Researcher: The target is a GNAT family N-acetyltransferase from Bacillaceae.

Target sequence: MNITSTLVTCVDNWLQNLYTKMYSHHTETYENTVEVHVQETSSPLTKTLVLRILINEEHKQVHIPNIFIPLNFHRQGIGFGLIKEILKVANVYRYELFIVDMTPSFYDRLLNRNAQPAGYDAVRIDTTTRL

Starting binder: MTREELLEEVLRRAYAEADRVSREDPDQDFNKSQIEEKARAVAEGREDTDPEALAAEVIRRLVEFQQL

Modelled complex:
């Protein structure tokens, strides 16, 4: 099983337990991209991209340019748990993991959690990052 | 205003508002692409609407979604 299929399974399993009541999610893959959208069941206008993963097989890198976790999950102590699960998959396949395209406050918060600078709005996530 | 001009103005304002919201609430984090996708949806067909009002709507919808 390639890293893309493993990430899809990982993400679907993690998200189905968080969005099952009033919301639906669906996961799409195309090329080296995994995307997840979530919406209120009866309202397509609430469709929101909550995760985008870009997989670079040549350079063995996973980039997350979009991750959007509901606040109530943050406050329950599971906020960055999705990043932690993605990191486990990346490590199994020996890929590096990056969170990219962040707003400045998000970038600063990940630096405070020991993420490694990888650009002005990008960090590398590894086992030393407090997730 | 053209569709492209509207979107550019809405995004500029929404990025600033998202960062302000994120500074005030440490549990609220944004990537630029989630703001961009929502802004495209909110601004679609509303080229005659005030960009500031649309940007506020973009962030309000993202914040409300995050309140799950």
């Amino acid at each position: 099983m390639n890293i893309t299929s493993t990430l899809v399974t990982c993400v679907d399993n993690w998200l189905q337990n968080l969005y099952t009541k009033m919301y639906s999610h669906h996961t799409e893959t195309y090329e080296n991209t995994v995307e997840v959208h979530v919406q209120e069941t009866s309202s397509p206008l609430t469709k929101t991209l909550v995760l985008r993963i870009l997989i670079n097989e040549e350079h063995k890198q996973v980039h997350i340019p979009n991750i959007f976790i509901p606040l109530n999950f943050h406050r329950q102590g599971i906020g960055f748990g999705l990043i932690k699960e993605i990191l486990k998959v990346a490590n199994v396949y020996r890929y590096e993991l990056f969170i990219v395209d962040m707003t400045p406050s998000f970038y600063d918060r990940l630096l405070n959690r020991n993420a490694q600078p990888a650009g002005y709005d990008a960090v590398r996530i590894d086992t030393t990052t407090r997730l | 205003m053209t569709r492209e001009e509207l979107l550019e103005e809405v995004l500029r304002r929404a990025y600033a508002e998202a960062d302000r919201v994120s500074r005030e609430d440490p549990d609220q984090d944004f990537n630029k692409s989630q703001i961009e996708e929502k802004a495209r949806a909110v601004a679609e067909g509303r080229e005659d609407t005030d960009p500031e009002a649309l940007a506020a709507e973009v962030i309000r919808r993202l914040v409300e979604f995050q309140q799950l």

Modeller: All structures and changes in binding here are computed predictions, and none is confirmed by measurement.

Researcher: In the binder's second helix, K32 rests against the target's D101, shares a backbone hydrogen bond with it, and forms a salt bridge with D121. Does the replacement K32D leave predicted binding intact?

Modeller: No, it impairs it, and the variant has no reliable placement on the target. Putting a negative charge beside two target aspartates probably turns attraction into repulsion. The starting design remains the baseline.

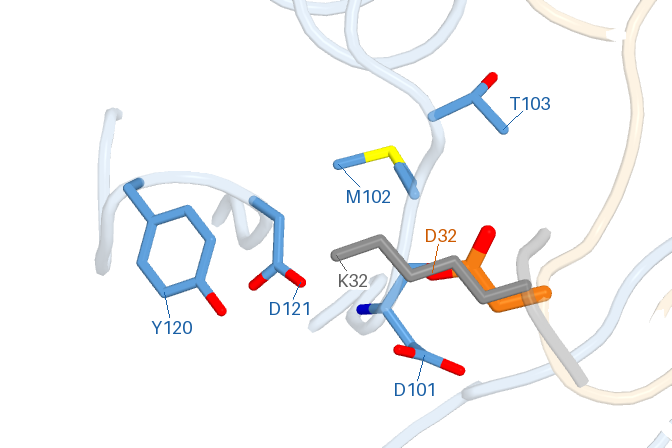
K32D is laid onto the earlier design's pose, with the old side chain gray, the new one orange, and target residues including D101 and D121 blue. Dashes in these pictures mark polar contacts in a single prediction; the text counts only contacts that most of the models share.

Researcher: D19, in the binder's first helix, lies against the target's P104 and hydrogen-bonds to S105, including its backbone. Is D19S expected to keep, gain or lose binding?

Modeller: It is likely to lose a great deal, and its position on the target becomes uncertain. S105 sits near the start of a target helix, where exposed backbone NH groups welcome a carboxylate. A short, neutral serine is presumably a poor substitute.

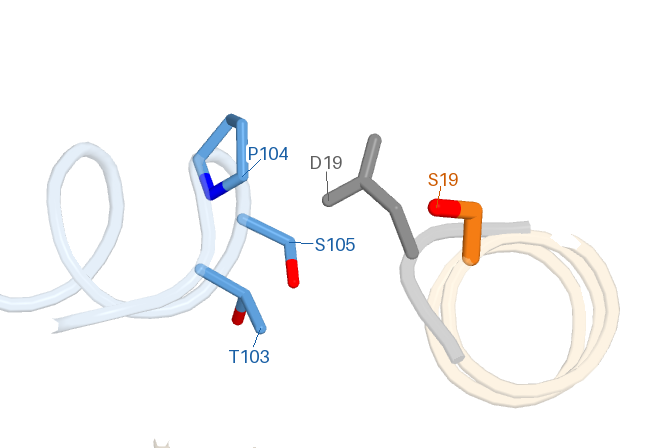
D19S is shown with the target's T103, P104 and S105.

Researcher: The binder's E37, in the second helix, touches L49 on a target strand. My claim is that E37F and the baseline are predicted to bind about equally. True or false?

Modeller: False; the variant is predicted to bind worse, with no dependable binding arrangement. Phenylalanine might seem a natural partner for leucine, but its rigid ring may be too bulky here.

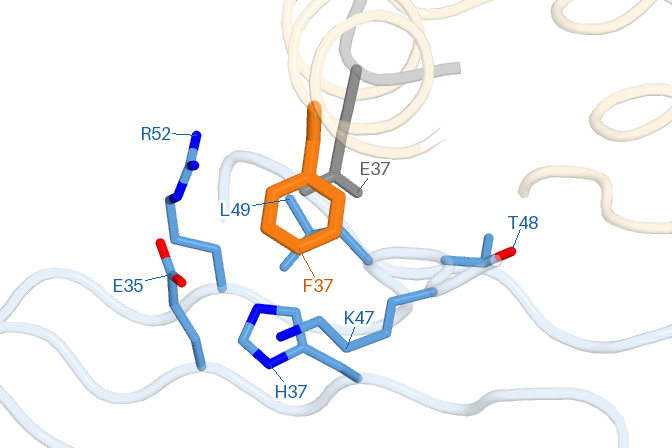
E37F is shown with nearby target residues, including T48, L49 and R52.

Researcher: R23, in the binder's first helix, only grazes the target's P104 and S105. Does modelled binding survive R23L?

Modeller: It weakens. Leucine makes no lasting contact with the target. Binder D27 gains contact with target L71, but binder D19 loses its hydrogen bond to the S105 backbone, and binder S22 loses its bonds to target R109. The arginine may help by keeping its neighbours in position.

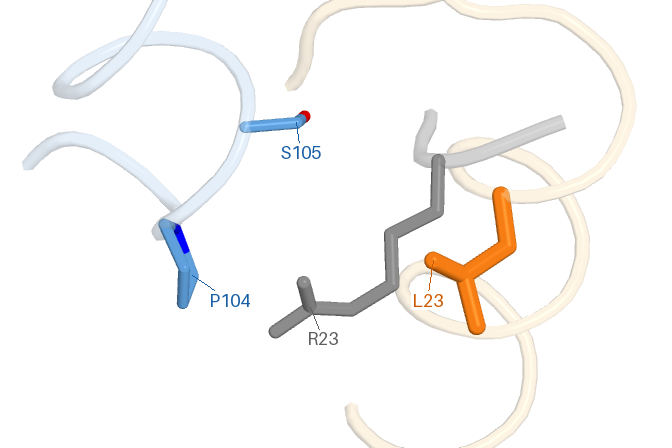
R23L is shown with the target's P104 and S105.

Researcher: Take the binder's D19 again, with its contact to target P104 and hydrogen bonds to S105. Should we expect D19T to keep, gain or lose binding?

Modeller: Expect a large loss, with no trustworthy placement. Like serine, threonine offers a hydroxyl with little reach and no charge, which suggests that simply being polar is not enough.

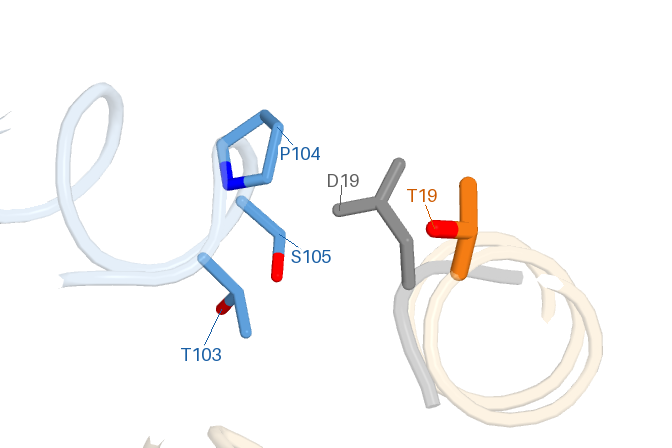
D19T is shown with the target's T103, P104 and S105.

Researcher: D25, in the loop after the binder's first helix, forms a salt bridge with the target's R75. True or false: D25S and the baseline have similar predicted binding?

Modeller: True, they are about equal, so the baseline stays. Serine merely brushes target R109. Binder D27 also loses its salt bridge to R75, and binder Q28 its backbone hydrogen bond to R109. The R75 pairings seem dispensable, perhaps because water competes for such charges.

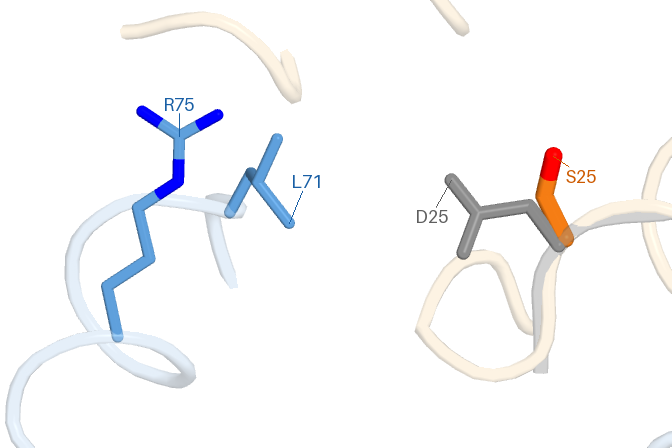
D25S is shown with the target's L71 and R75.

Researcher: Back at the binder's K32, which lies against target D101 and pairs with D121, does K32E preserve computed binding?

Modeller: No, it reduces it, and no convincing complex emerges. Glutamate is closer to lysine in length than aspartate is, yet both acids do worse, which points to charge as the problem.

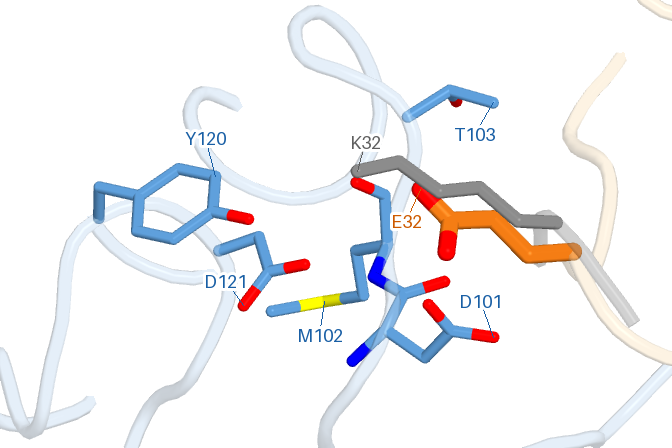
K32E is laid onto the earlier design's pose beside target residues including D101 and D121.

Researcher: E37M replaces the binder glutamate that touches the target's L49. Is binding expected to hold, rise or fall?

Modeller: It is likely to hold, so the baseline is unchanged. Methionine still touches L49, although the binder sits differently on the target. A flexible, unbranched chain may be accommodated more easily than phenylalanine's ring, though the changed pose makes that comparison uncertain.

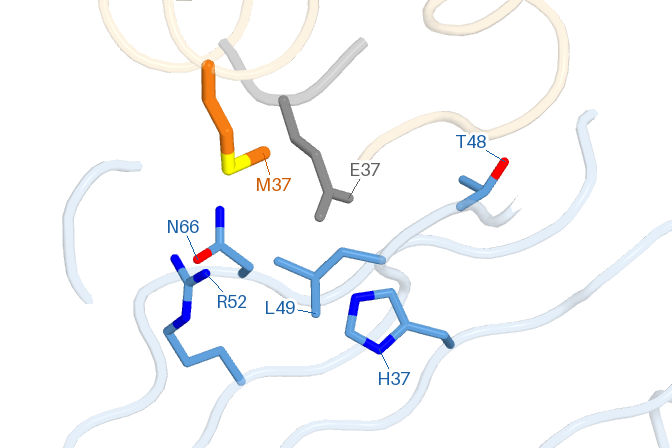
E37M is shown with target residues including L49, R52 and N66.

Researcher: In the binder's loop, Q28 touches the target's L71, and its backbone hydrogen-bonds to R109. I claim Q28L is predicted to bind about as well as the baseline. Is that true?

Modeller: It is, and the baseline stays. The L71 contact disappears, the backbone bond remains, and binder S22 gains a hydrogen bond to target S105. This position probably contributes mainly through its backbone.

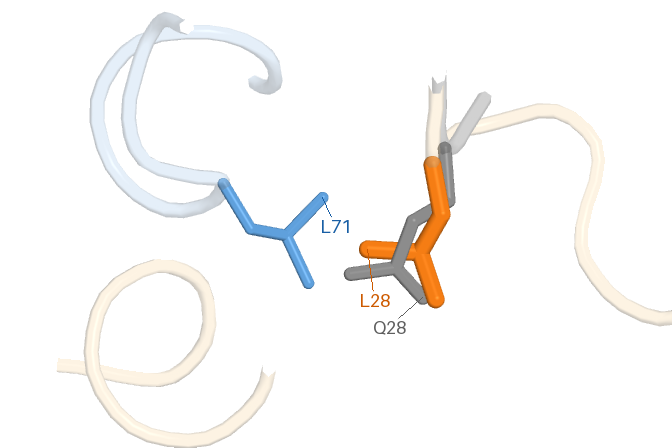
Q28L is shown with the target's L71.

Researcher: Q34, in the binder's second helix, nestles against the target's N66 and F68. Does Q34H leave predicted binding intact?

Modeller: Yes, essentially untouched, though it is not carried forward. Histidine keeps the F68 contact and hydrogen-bonds to the target's L49 backbone as the binder shifts. Binder D19 loses its hold on target P104 and S105, while binder D29 picks up T103 and S105, and binder N31 meets F68. These gains and losses may cancel.

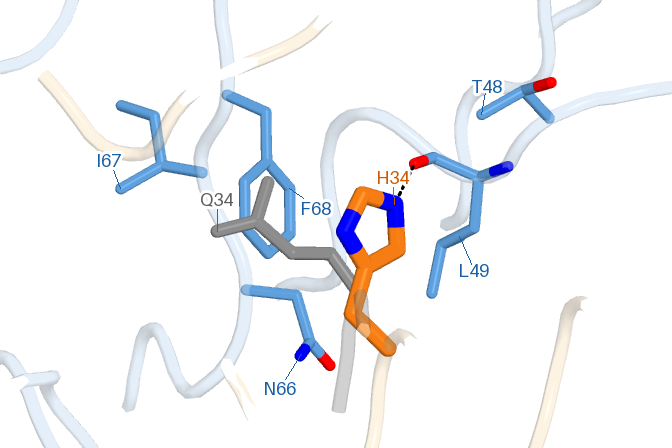
Q34H is shown with target residues including L49, N66 and F68.

Researcher: D25V replaces the binder's loop aspartate that pairs with target R75. Is the expectation a gain, a loss or no change in binding?

Modeller: No real change, so we keep the baseline. Valine only skims target R109, and binder D27 again loses its R75 salt bridge. Binder S22 trades a hydrogen bond to R109 for one to target S105, and binder D19 slips off P104. As with serine, the charge at position 25 appears unnecessary.

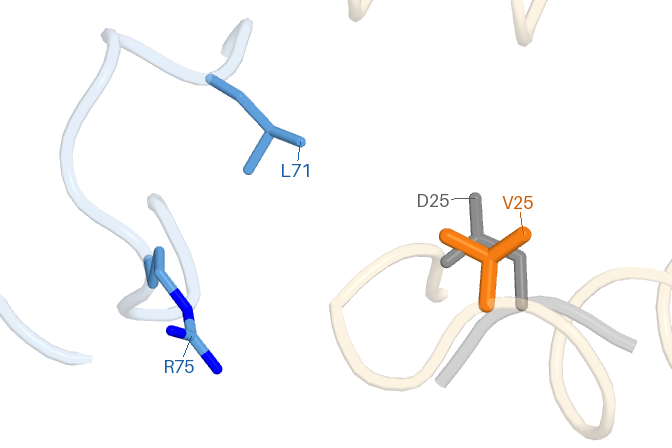
D25V is shown with the target's L71 and R75.

Researcher: The binder's loop residue D29 rests on the target's F106 and forms a salt bridge with R109. True or false: D29E matches the baseline in modelled binding?

Modeller: False; it is modelled to bind worse, and its placement is unreliable. The charge is the same, so the extra methylene may crowd F106 or carry the carboxylate out of line with R109.

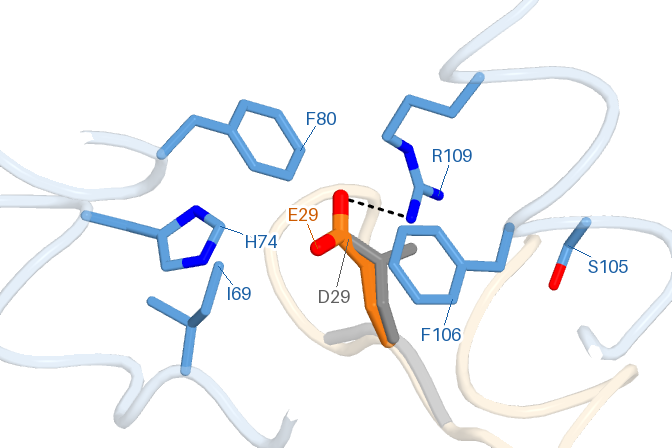
D29E is shown with target residues including S105, F106 and R109.

Researcher: Q66, in the binder's third helix, lies against the target's F68, P70 and L71, and hydrogen-bonds to the backbones of I69 and L71. Does Q66R preserve predicted binding?

Modeller: Yes, and it improves it, so Q66R enters the baseline. Arginine retains just the F68 contact and the backbone bond to L71. Binder D27 replaces Q28 against L71, and binder D25 and D27 both lose their salt bridges to target R75. These contacts do not explain the improvement.

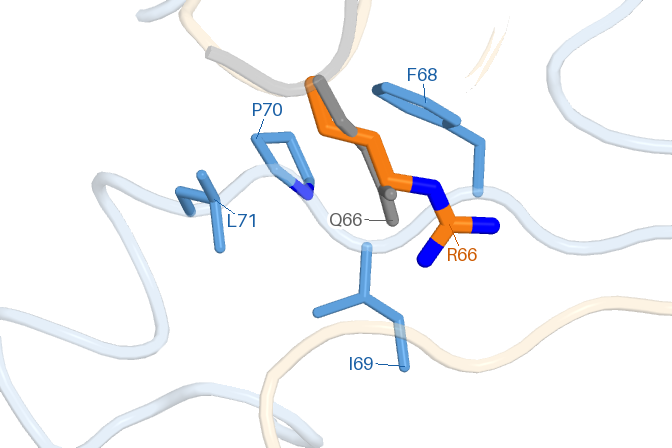
Q66R is shown with the target's F68, I69, P70 and L71.

Researcher: In this baseline, the binder's Q34 touches and hydrogen-bonds to target N66, and also bonds to the I67 backbone. Is Q34S expected to keep, gain or lose binding?

Modeller: It is likely to lose heavily, with no well-defined position on the target, so Q34 stays. Glutamine and histidine can both reach the target with polar groups, whereas serine is probably too short.

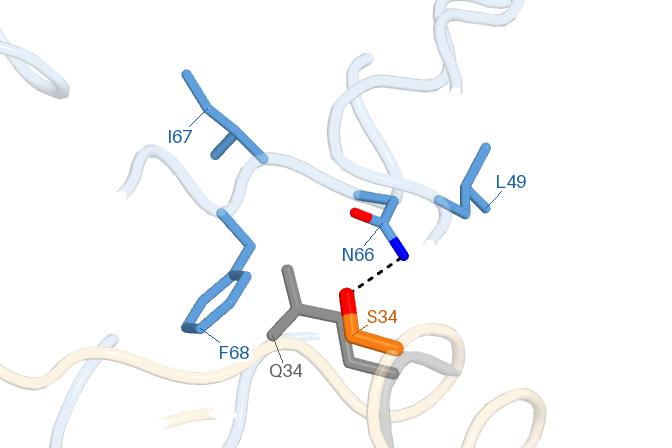
Q34S is shown with the target's L49, N66, I67 and F68.

Researcher: The binder's D25 now makes only glancing contact with target R109. My claim is that D25L and the baseline are predicted to bind about equally. True or false?

Modeller: False; the variant is predicted to bind worse and is dropped. Leucine makes the same faint contact, so the interface offers no explanation. Serine and valine are tolerated, but on the earlier baseline, so either leucine's size or the changed background could matter.

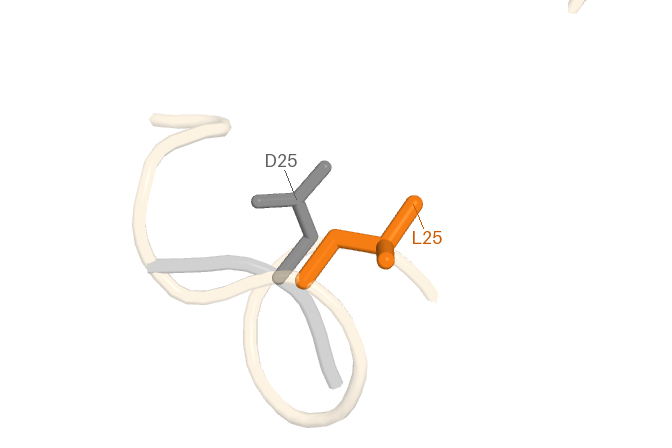
D25L is shown with no target residue close enough to be drawn.

Researcher: The binder's D19 still hydrogen-bonds to target S105, including its backbone. Does D19E leave computed binding intact?

Modeller: Yes, and it improves it greatly, so D19E joins Q66R in the baseline. Glutamate keeps those bonds and also settles against P104 and S105. Binder P26 gains close contact with target R109 as binder D29 loses it. Together with the serine and threonine results, this suggests that the site favors a carboxylate, and that extra reach seats it better.

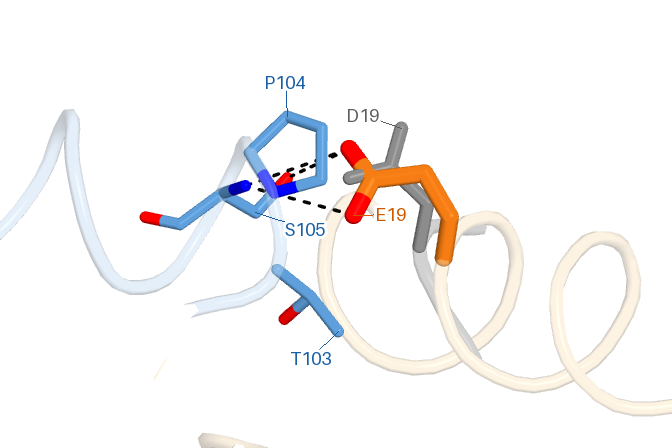
D19E is shown with the target's T103, P104 and S105.

Researcher: N31, in the binder's loop, touches the target's P65 and N66 and hydrogen-bonds to the backbones of P65, I67 and V100. Should we expect N31Q to keep, gain or lose binding?

Modeller: Expect a gain; it is carried forward. Glutamine keeps those contacts, adds a hydrogen bond to the target's I64 backbone, and reaches D101, M102 and F106. Binder Q34 and L62 gain contact with target F68, and binder F65 with P70, while binder D27, F30 and K32 give up some packing. The longer amide probably fills this backbone-lined space more fully.

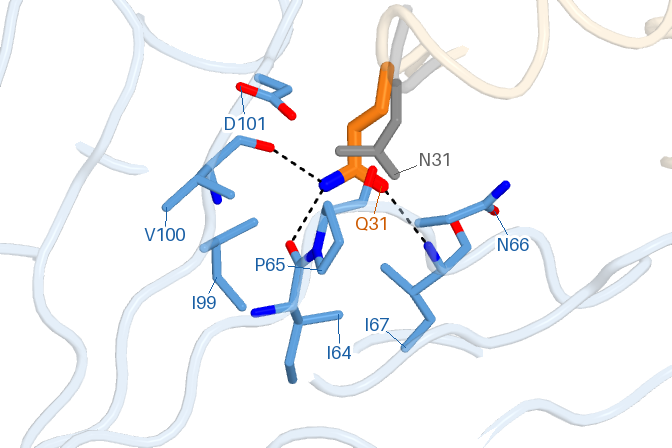
N31Q is shown with target residues including I64, P65, I67 and V100.

Researcher: Which design is best overall?

Modeller: The one combining Q66R, D19E and N31Q. It is predicted to bind far better than the start, and its interface is modelled with confidence.

Final binder: MTREELLEEVLRRAYAEAERVSREDPDQDFQKSQIEEKARAVAEGREDTDPEALAAEVIRRLVEFRQL

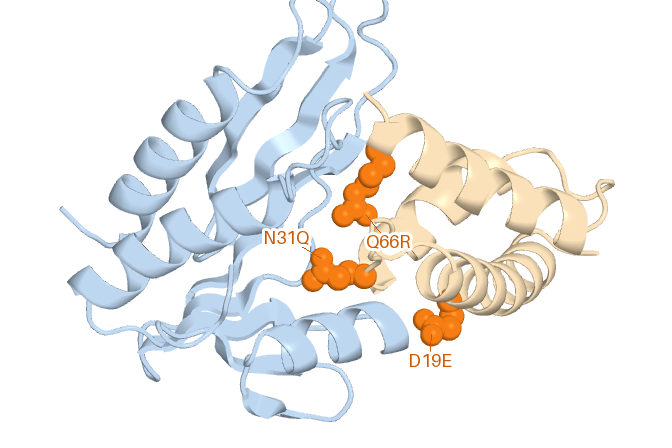
The whole final complex is shown with the target pale blue, the binder pale orange, and side chains that differ from the start as orange spheres.

Researcher: What does this target want from a binder?

Modeller: The predictions favor side chains of suitable reach and charge around the binder's central loop. Position 19 prefers glutamate against target P104 and S105. Position 31 prefers glutamine, bonding to the backbone around target I64 to I67 and V100. Position 29 favors aspartate beside target F106 and R109, position 32 lysine beside D101 and D121, and position 34 a sizeable polar residue such as glutamine near N66 and F68.

Arginine is favored at binder position 66, for unclear reasons, and is worth retaining at 23. The binder's L62, F65 and L68 cover a largely hydrophobic target surface including Y23, V38, V50, F68 and P70, though no variant probes them. Binder position 28 tolerates leucine, and the salt bridges to target R75 look optional.

On the binder, the predictions argue against short hydroxyl side chains at 19, serine at 34, acids at 32, glutamate at 29, phenylalanine at 37, and leucine at 23 or 25.